Nanobody mutations against a TIGR01244 family phosphatase

A helical leucine, with histidines and charged residues around it, marks the binding site on the target, a TIGR01244 family phosphatase from Pseudomonadota. The binder is a nanobody.

Target sequence: MSFQQLSSNFAVAGQISVEDLTPIAQAGFKSIICNRPDNEGPDQTNFSIIENAAKALGLQTRYLPAISGQVSSDHGHAMALLLKELPGPVLAYCRSGARSTNIWQLAQQSDSL

Starting nanobody: QVQLVESGGALVQPGGSLRLSCAASGFTVSTAVVRWYRQAPGKEREWVAGMIFRLGIASYEDSVKGRFTISRDDARNTVYLQMNSLKPEDTAVYYCNVLSRGNYWGQGTQVTVSS

Folding the sequences together gives this model.
């Protein structure tokens, strides 16, 4: 339920659940990106469950998992492509939001290389 | 040196299909970030599609989604853009772009969709 705004069009959060999706849509987000690999933690709602419930609310979703400690420039490039495609504002999430933040920072550098 | 050569552009009728090729030398496409751009007469070059092959992540501009698909042939070190259900609005010069150790562009291939 708590989000950290990183730009006017992008925010990050920790793990979300199905119950969070209605508040997310009501906050004006149009797309969700999952950066957390399925089955990473015991209290985790896996991506397909989020994806199915989000579709019913008109939210687009994409899966871009990154293993903790293994965020790379490829993840940044992938995020940059997804942000070109997906309607904003976009919410990205992982366990705590830290991976999503790192990936977004790398995405901001993608076209400059 | 790194070189990209696009081919496969042609004149086709609306509803037709084309497959564009982007043949690469000097680097391996299977680990690259590949993007396709197009430029219609009198317009700015615009992004069409992209692929991160290492992650299996593809992205497509809304007007081409469901009609265009990026693929590759590793044996020929070549990337493809399969274009189906072509429309007059798809008329443009198509450019292959590869981001690897540098940012590389091909010379473009002309696609014309007209009856």
């Amino acid at each position: 339920m708590s989000f950290q705004q990183l730009s006017s069009n992008f925010a990050v959060a920790g793990q979300i659940s199905v119950e969070d999706l209605t508040p997310i849509a009501q906050a004006g987000f149009k797309s969700i990106i999952c950066n957390r690999p399925d089955n990473e933690g015991p209290d985790q709602t896996n991506f397909s469950i989020i994806e199915n419930a989000a579709k019913a609310l008109g939210l687009q979703t994409r899966y871009l998992p990154a293993i903790s400690g293994q965020v790379s420039s490829d993840h940044g490039h992938a995020m940059a492509l997804l942000l070109k495609e997906l309607p904003g504002p976009v919410l990205a999430y992982c366990r705590s939001g830290a991976r999503s933040t790192n990936i977004w920072q790398l995405a901001q550098q993608s076209d400059s290389l | 040196q790194v070189q990209l050569v696009e081919s496969g552009g042609a004149l086709v009728q609306p509803g037709g299909s084309l497959r564009l090729s982007c043949a690469a030398s000097g680097f391996t496409v299977s680990t690259a970030v590949v993007r396709w751009y197009r430029q219609a007469p009198g317009k700015e070059r615009e992004w069409v599609a992209g692929m991160i092959f290492r992650l299996g992540i593809a992205s497509y501009e809304d007007s081409v989604k469901g009609r265009f698909t990026i693929s590759r042939d590793d044996a020929r070190n070549t990337v493809y853009l399969q274009m189906n259900s072509l429309k007059p609005e798809d008329t443009a010069v198509y450019y292959c772009n590869v981001l690897s150790r540098g940012n590389y562009w091909g010379q473009g291939t002309q696609v014309t969709v007209s009856s």

Numbering runs sequentially along each chain, without an antibody scheme. That leucine is the target's L81, and the starting nanobody meets it with R35, W47, I52 and S59. Every structure and outcome here comes from computation, not from measurement. All mutations are in the nanobody, and each mutant is compared with the parent, the best design up to that point.

Do L to A at position 55 and L to G at position 99 tend to improve or spoil predicted binding? They spoil it badly. In the parent, L55 in CDR2 rests against the target's D74 and H75, and L99 in CDR3 against its H77. The mutant has no reliable pose. Lost nonpolar surface is a plausible cause, though neither mutation is isolated.

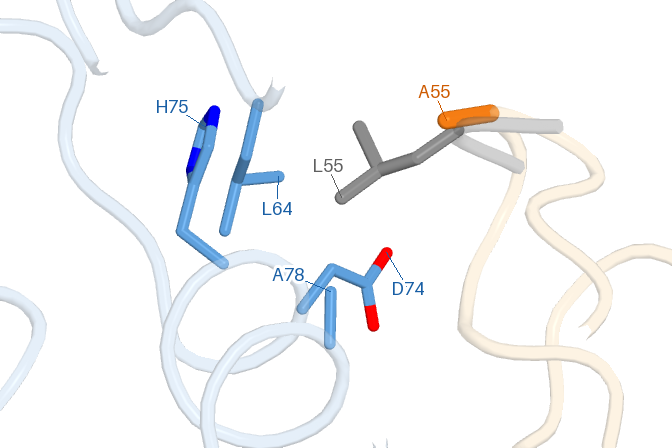
L to A at position 55, overlaid on the parent's pose near target D74 and H75, with old side chains gray, new ones orange and target residues blue. Dashes in these pictures mark polar contacts in a single prediction; the text follows the consensus of the predictions, so the two can differ.

Is R to P at position 54 predicted to give a better, worse or equivalent binder? A far worse one. R54 in CDR2 lies against the target's D74 and forms a salt bridge with it. Proline cannot supply that charge and restricts the backbone, which may be why no dependable pose emerges.

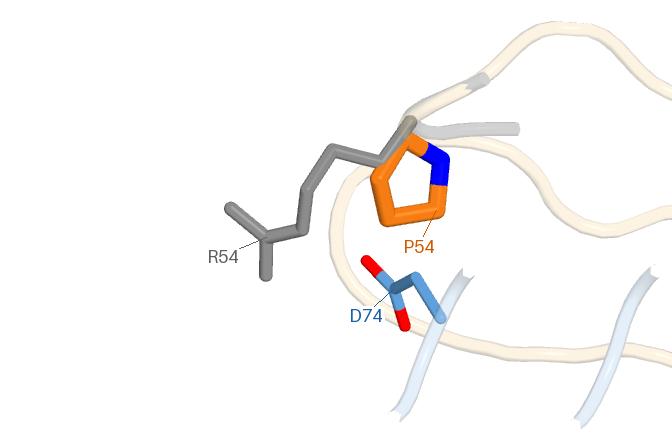
R to P at position 54, overlaid on the parent's pose beside target D74.

What is the predicted effect of R to K at position 54? Neutral. Lysine gives up arginine's packing against the target's D74 but keeps the salt bridge, suggesting that the charge matters most. The parent stays.

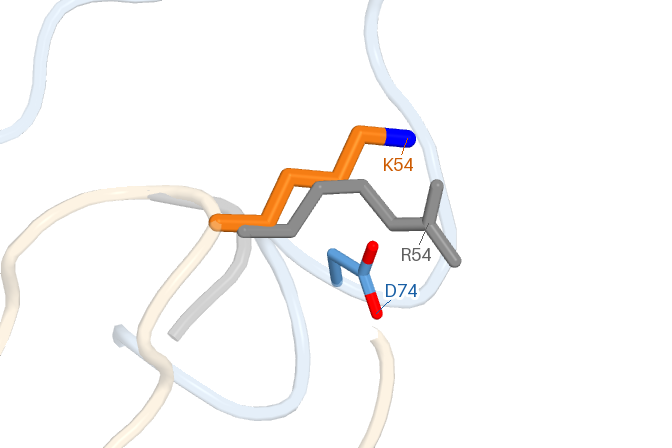
R to K at position 54, beside target D74.

Does V to T at position 33 tend to help or harm modelled binding? It harms it. V33 in CDR1 touches the target's H77, and threonine keeps that contact while adding a hydrogen bond. Perhaps the bond fails to repay the cost of taking a hydroxyl out of water.

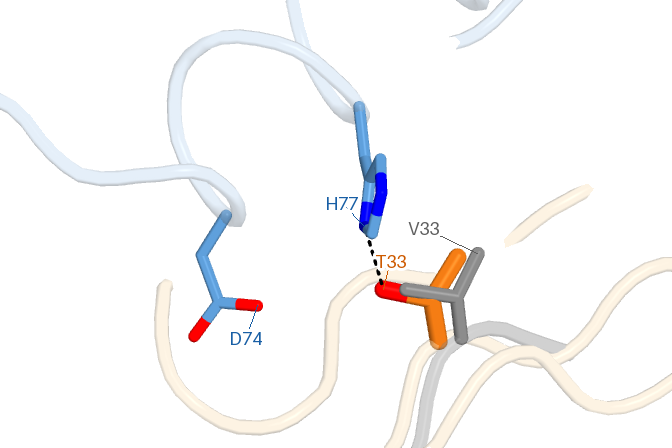
V to T at position 33, near target D74 and H77.

With G to P at position 50 and R to F at position 54, is the binder expected to be better, worse or equivalent? Much worse. G50 in CDR2 only grazes the target's L81, but proline may strain the backbone there, while phenylalanine cannot form a salt bridge with the target's D74. Either could explain the lack of a credible pose.

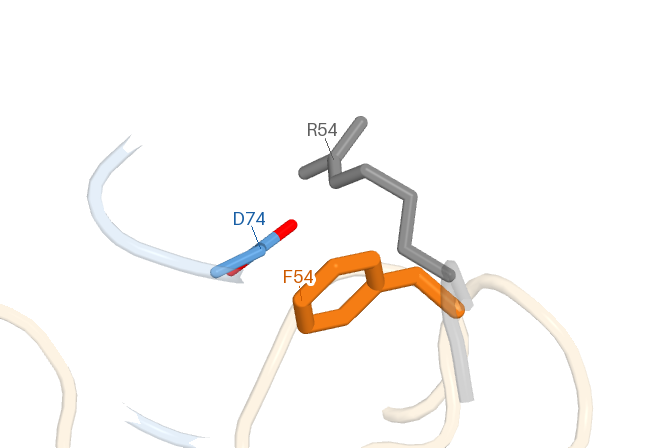
R to F at position 54, overlaid on the parent's pose beside target D74.

What effect do R to K at position 54 and L to T at position 55 have on predicted binding? A strongly negative one. The model finds no convincing pose. Since the lysine alone is neutral, suspicion falls on threonine, a shorter, more polar replacement for the leucine covering the target's D74 and H75.

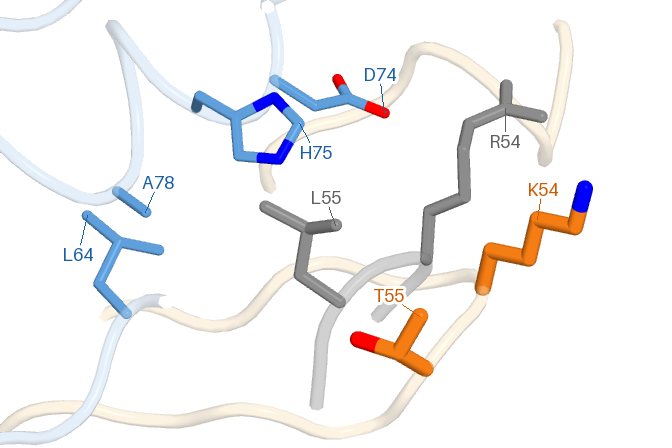
R to K at position 54 and L to T at position 55, overlaid on the parent's pose near target D74 and H75.

Does S to Y at position 59 tend to improve or spoil computed binding? It spoils it severely. S59 in CDR2 nestles against the target's L81 and E85, hydrogen bonding to the backbone of the first and to the second. Tyrosine is probably too large for this arrangement, and its placement is uncertain.

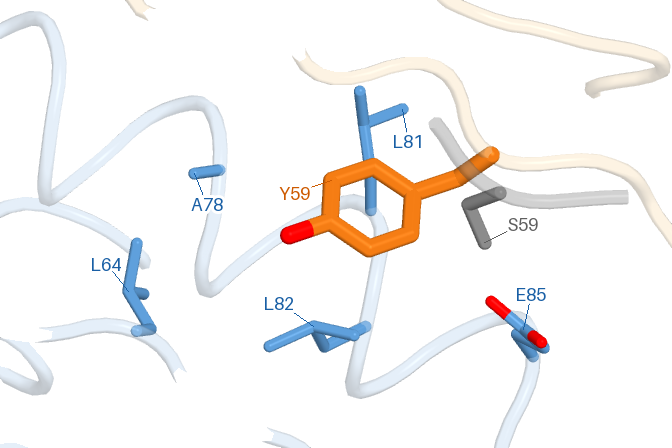
S to Y at position 59, near target L81, L82 and E85.

Are I to V at position 57 and R to G at position 101 predicted to make a better, worse or equivalent binder? A better one. In CDR2, I57 touches the target's L64 and A78, whereas valine touches its A78 and L82. Position 101 in CDR3 has no consistent contact before or after. Valine may fit the nonpolar patch better, but the credit cannot be divided. Both mutations enter the parent.

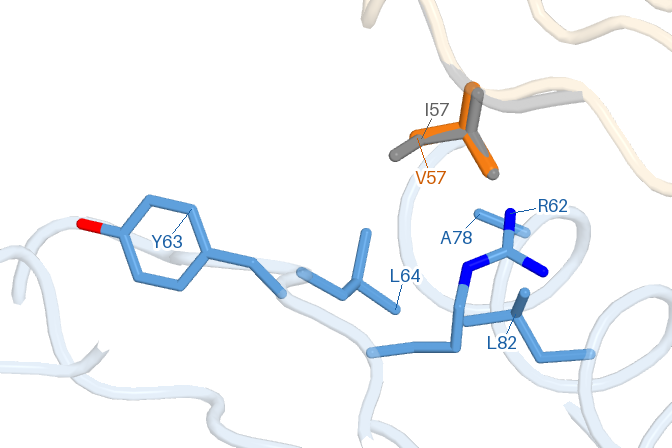
I to V at position 57, near target L64, A78 and L82.

What is the expected effect of L to M at position 55 with V to E at position 57? Sharply negative. No trustworthy pose remains. Glutamate brings a charge to where valine meets the target's nonpolar A78 and L82, which is probably costly, and methionine may not reproduce leucine's fit against its D74 and H75.

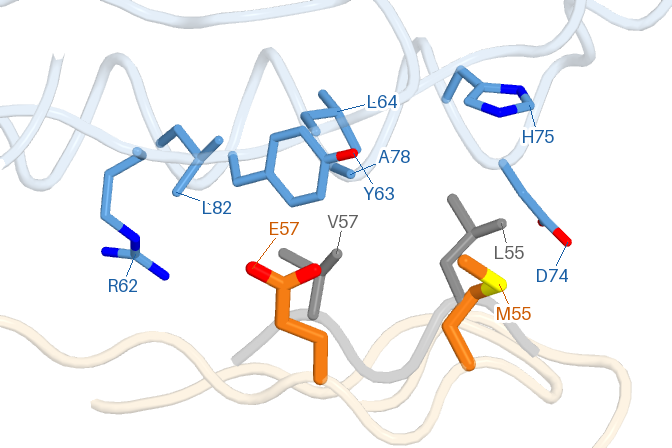
L to M at position 55 and V to E at position 57, overlaid on the parent's pose near target D74, H75, A78 and L82.

Do L to V at position 55 and S to I at position 59 tend to strengthen or weaken predicted binding? They weaken it greatly. Valine has less reach toward the target's D74 and H75, and isoleucine lacks serine's hydroxyl for bonding to its L81 and E85. With no reliable pose, either remains suspect.

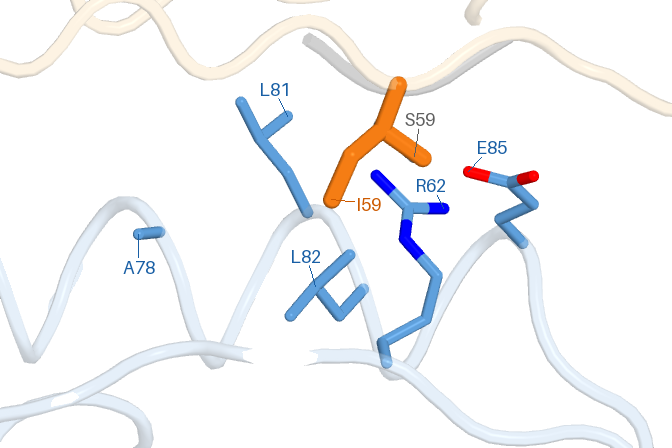
S to I at position 59, overlaid on the parent's pose near target L81 and E85.

How does a mutant with A to S at position 58 and N to W at position 103 rate in the model: better, worse or equivalent? Better. Position 58 in CDR2 keeps its backbone hydrogen bond to the target's R62. In CDR3, N103 hydrogen bonds to the target's D111, and tryptophan lies against that residue instead. The broader surface may help, though neither mutation is tested alone. Both are carried forward.

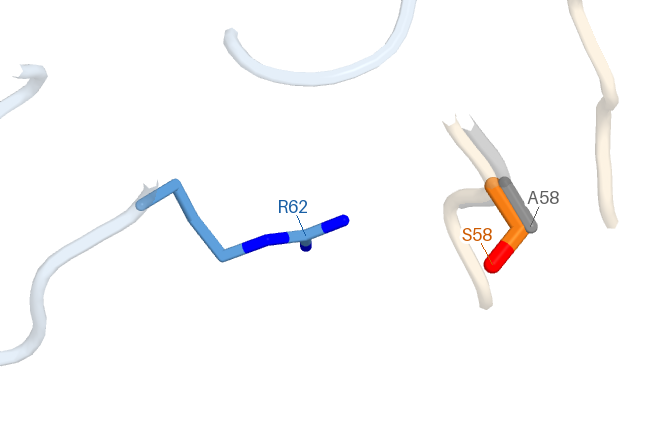
A to S at position 58, beside target R62.

What does I to V at position 52 do for predicted binding? Positive. I52 in CDR2 contacts the target's D74, H77, A78 and L81, and valine keeps all but L81. A lost contact does not explain a gain, but the smaller side chain may let the loop sit more comfortably on the helix. This mutant becomes the parent.

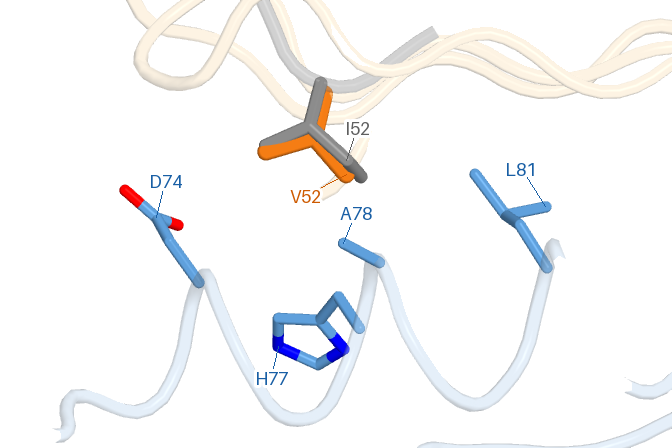
I to V at position 52, near target D74, H77, A78 and L81.

Do R to A at position 54 and S to I at position 59 tend to improve or spoil modelled binding? They spoil it heavily. Alanine loses the salt bridge and hardly reaches the target's D74. Isoleucine touches the target's L81, L82 and E85 but lacks serine's hydrogen bonds. The nanobody also loses its V57 contact with target L82 and its backbone bonds from S58 to target R62 and from Y60 to target E85, so the disruption appears to spread.

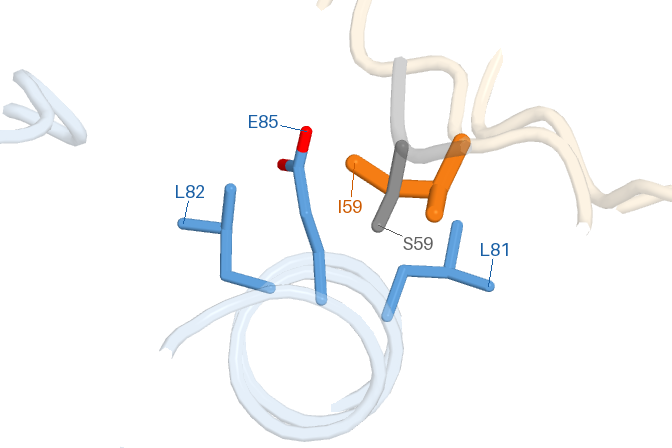
S to I at position 59, near target L81, L82 and E85.

Is S to E at position 59 expected to yield a better, worse or equivalent binder? A much worse one. Glutamate gains a salt bridge with the target's R62, but serine's hydrogen bonds go, along with the backbone bonds of the nanobody's S58 and Y60 and its R35 contact with target L81. Like charges also approach: nanobody D62 nears target E85, and nanobody K65 nears target R62. The new bridge apparently cannot offset all this.

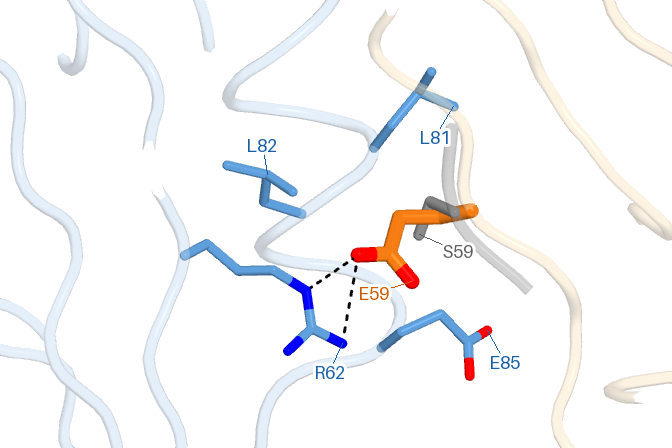
S to E at position 59, near target R62, L81 and E85.

What is the computed effect of R to K at position 35 with R to P at position 54? Negative. In CDR1, lysine still touches the target's L81 but loses arginine's hydrogen bond to the backbone of its D111. Proline touches target D74 without a salt bridge. The nanobody's S58 and S59 lose bonds to target R62 and E85 respectively, and its K65 nears the like-charged R62. Either mutation could be responsible.

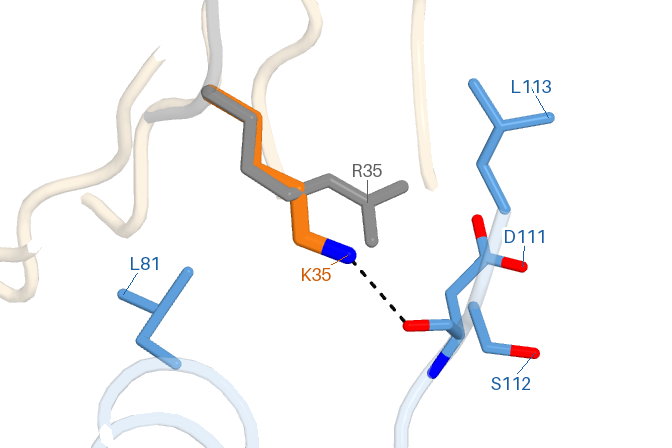
R to K at position 35, near target L81 and D111.

Do V to W at position 52 and S to E at position 59 tend to help or harm predicted binding? They harm it greatly. The model cannot place the mutant with confidence. The glutamate is already damaging alone, so tryptophan's share is unknown, though it may crowd the target's H77 and A78.

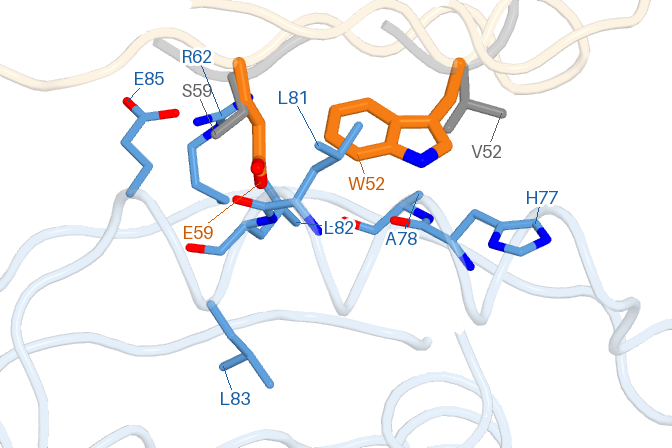
V to W at position 52 and S to E at position 59, overlaid on the parent's pose near target H77, A78, L81 and E85.

With V to P at position 52 and R to K at position 54, is the predicted binder better, worse or equivalent? Far worse. No dependable pose appears. The lysine is neutral in an earlier parent, so proline is the likelier cause, perhaps by distorting CDR2 where valine meets the target's D74, H77 and A78.

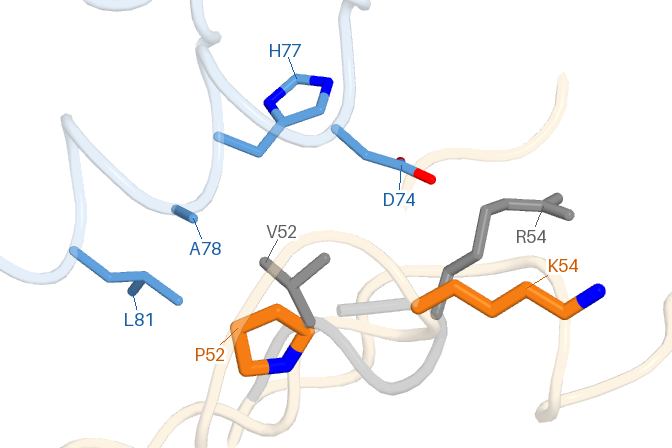
V to P at position 52 and R to K at position 54, overlaid on the parent's pose near target D74, H77 and A78.

What effect is S to W at position 59 modelled to have on binding? A strongly negative one. The pose shifts, and tryptophan trades serine's contacts for the target's R62, L64, A78 and L82, plus a hydrogen bond to its Y63 backbone. The nanobody's Y37 gains a bond to target E85 but leaves target L113, while its V33 and W47 leave target H77 and L81 respectively. The large ring seems to find room at the expense of the wider interface.

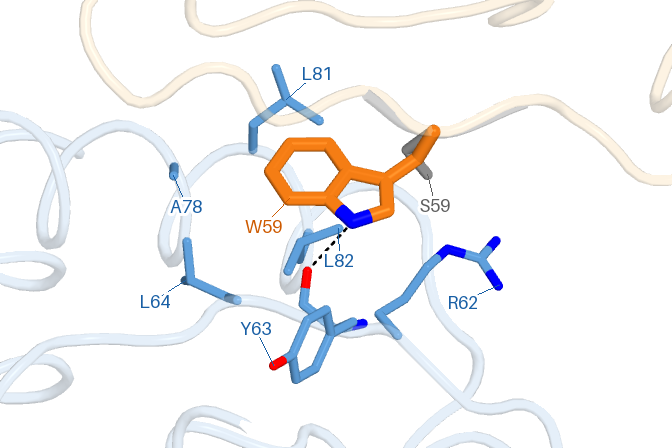
S to W at position 59, with the parent overlaid on the new pose near target R62, Y63, L64, A78 and L82.

Do G to N at position 50 and M to W at position 51 tend to improve or spoil predicted binding? They spoil it badly. Both original CDR2 residues only brush the target's L81, and the mutant has no credible pose. The contacts say little here, though added bulk may disturb the base of the loop.

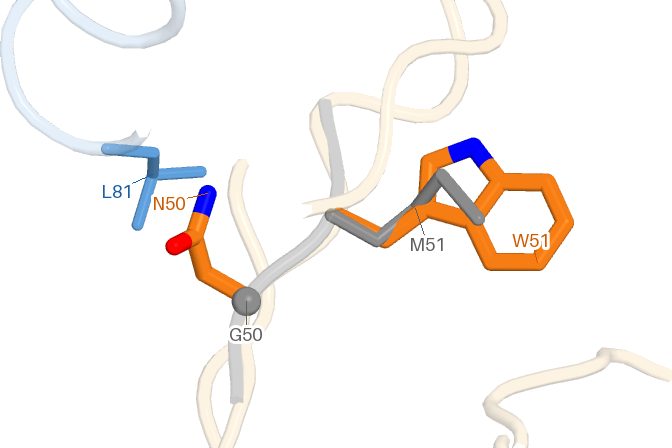
G to N at position 50 and M to W at position 51, overlaid on the parent's pose beside target L81.

The best design overall carries V52, V57, S58, G101 and W103. It has a confidently modelled interface and is predicted to bind far better than the starting nanobody.

Final nanobody: QVQLVESGGALVQPGGSLRLSCAASGFTVSTAVVRWYRQAPGKEREWVAGMVFRLGVSSYEDSVKGRFTISRDDARNTVYLQMNSLKPEDTAVYYCNVLSGGWYWGQGTQVTVSS

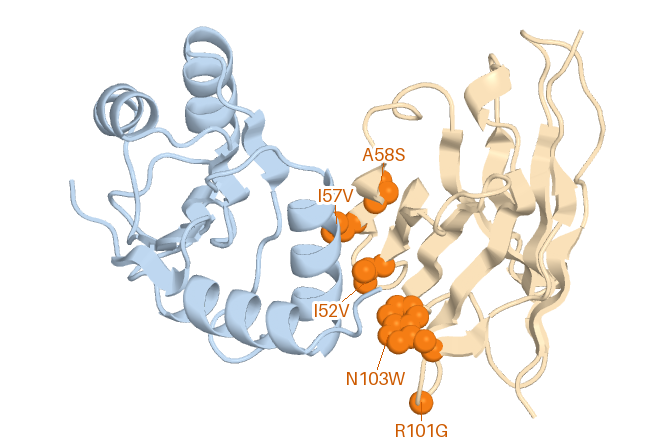
The whole final complex, with the target pale blue, the nanobody pale orange and side chains that differ from the start as orange spheres.

The predictions favor a binder whose CDR2 fits closely along the target's helix from D74 to E85. They favor compact valines at nanobody positions 52 and 57 around target A78, a positive side chain at 54 for target D74, and valine over threonine at 33 against target H77. Leucine at 55 appears worth keeping, although it is only ever changed alongside another residue. Position 59 favors the small serine, which bonds to target L81 and E85 and seems to preserve the neighboring backbone bonds of S58 and Y60.

Around this core, the favored nanobody holds R35 and W47 against target L81, K65 against target E85, L99 against target H77, W103 against target D111, and Y37 and W105 against target L113. The predictions argue against larger side chains at 59 and an uncharged residue at 54. Less certainly, they disfavor proline in CDR2, a charge at 57 and extra bulk at 50 to 52. On this surface, a new hydrogen bond or salt bridge does not by itself mean better predicted binding.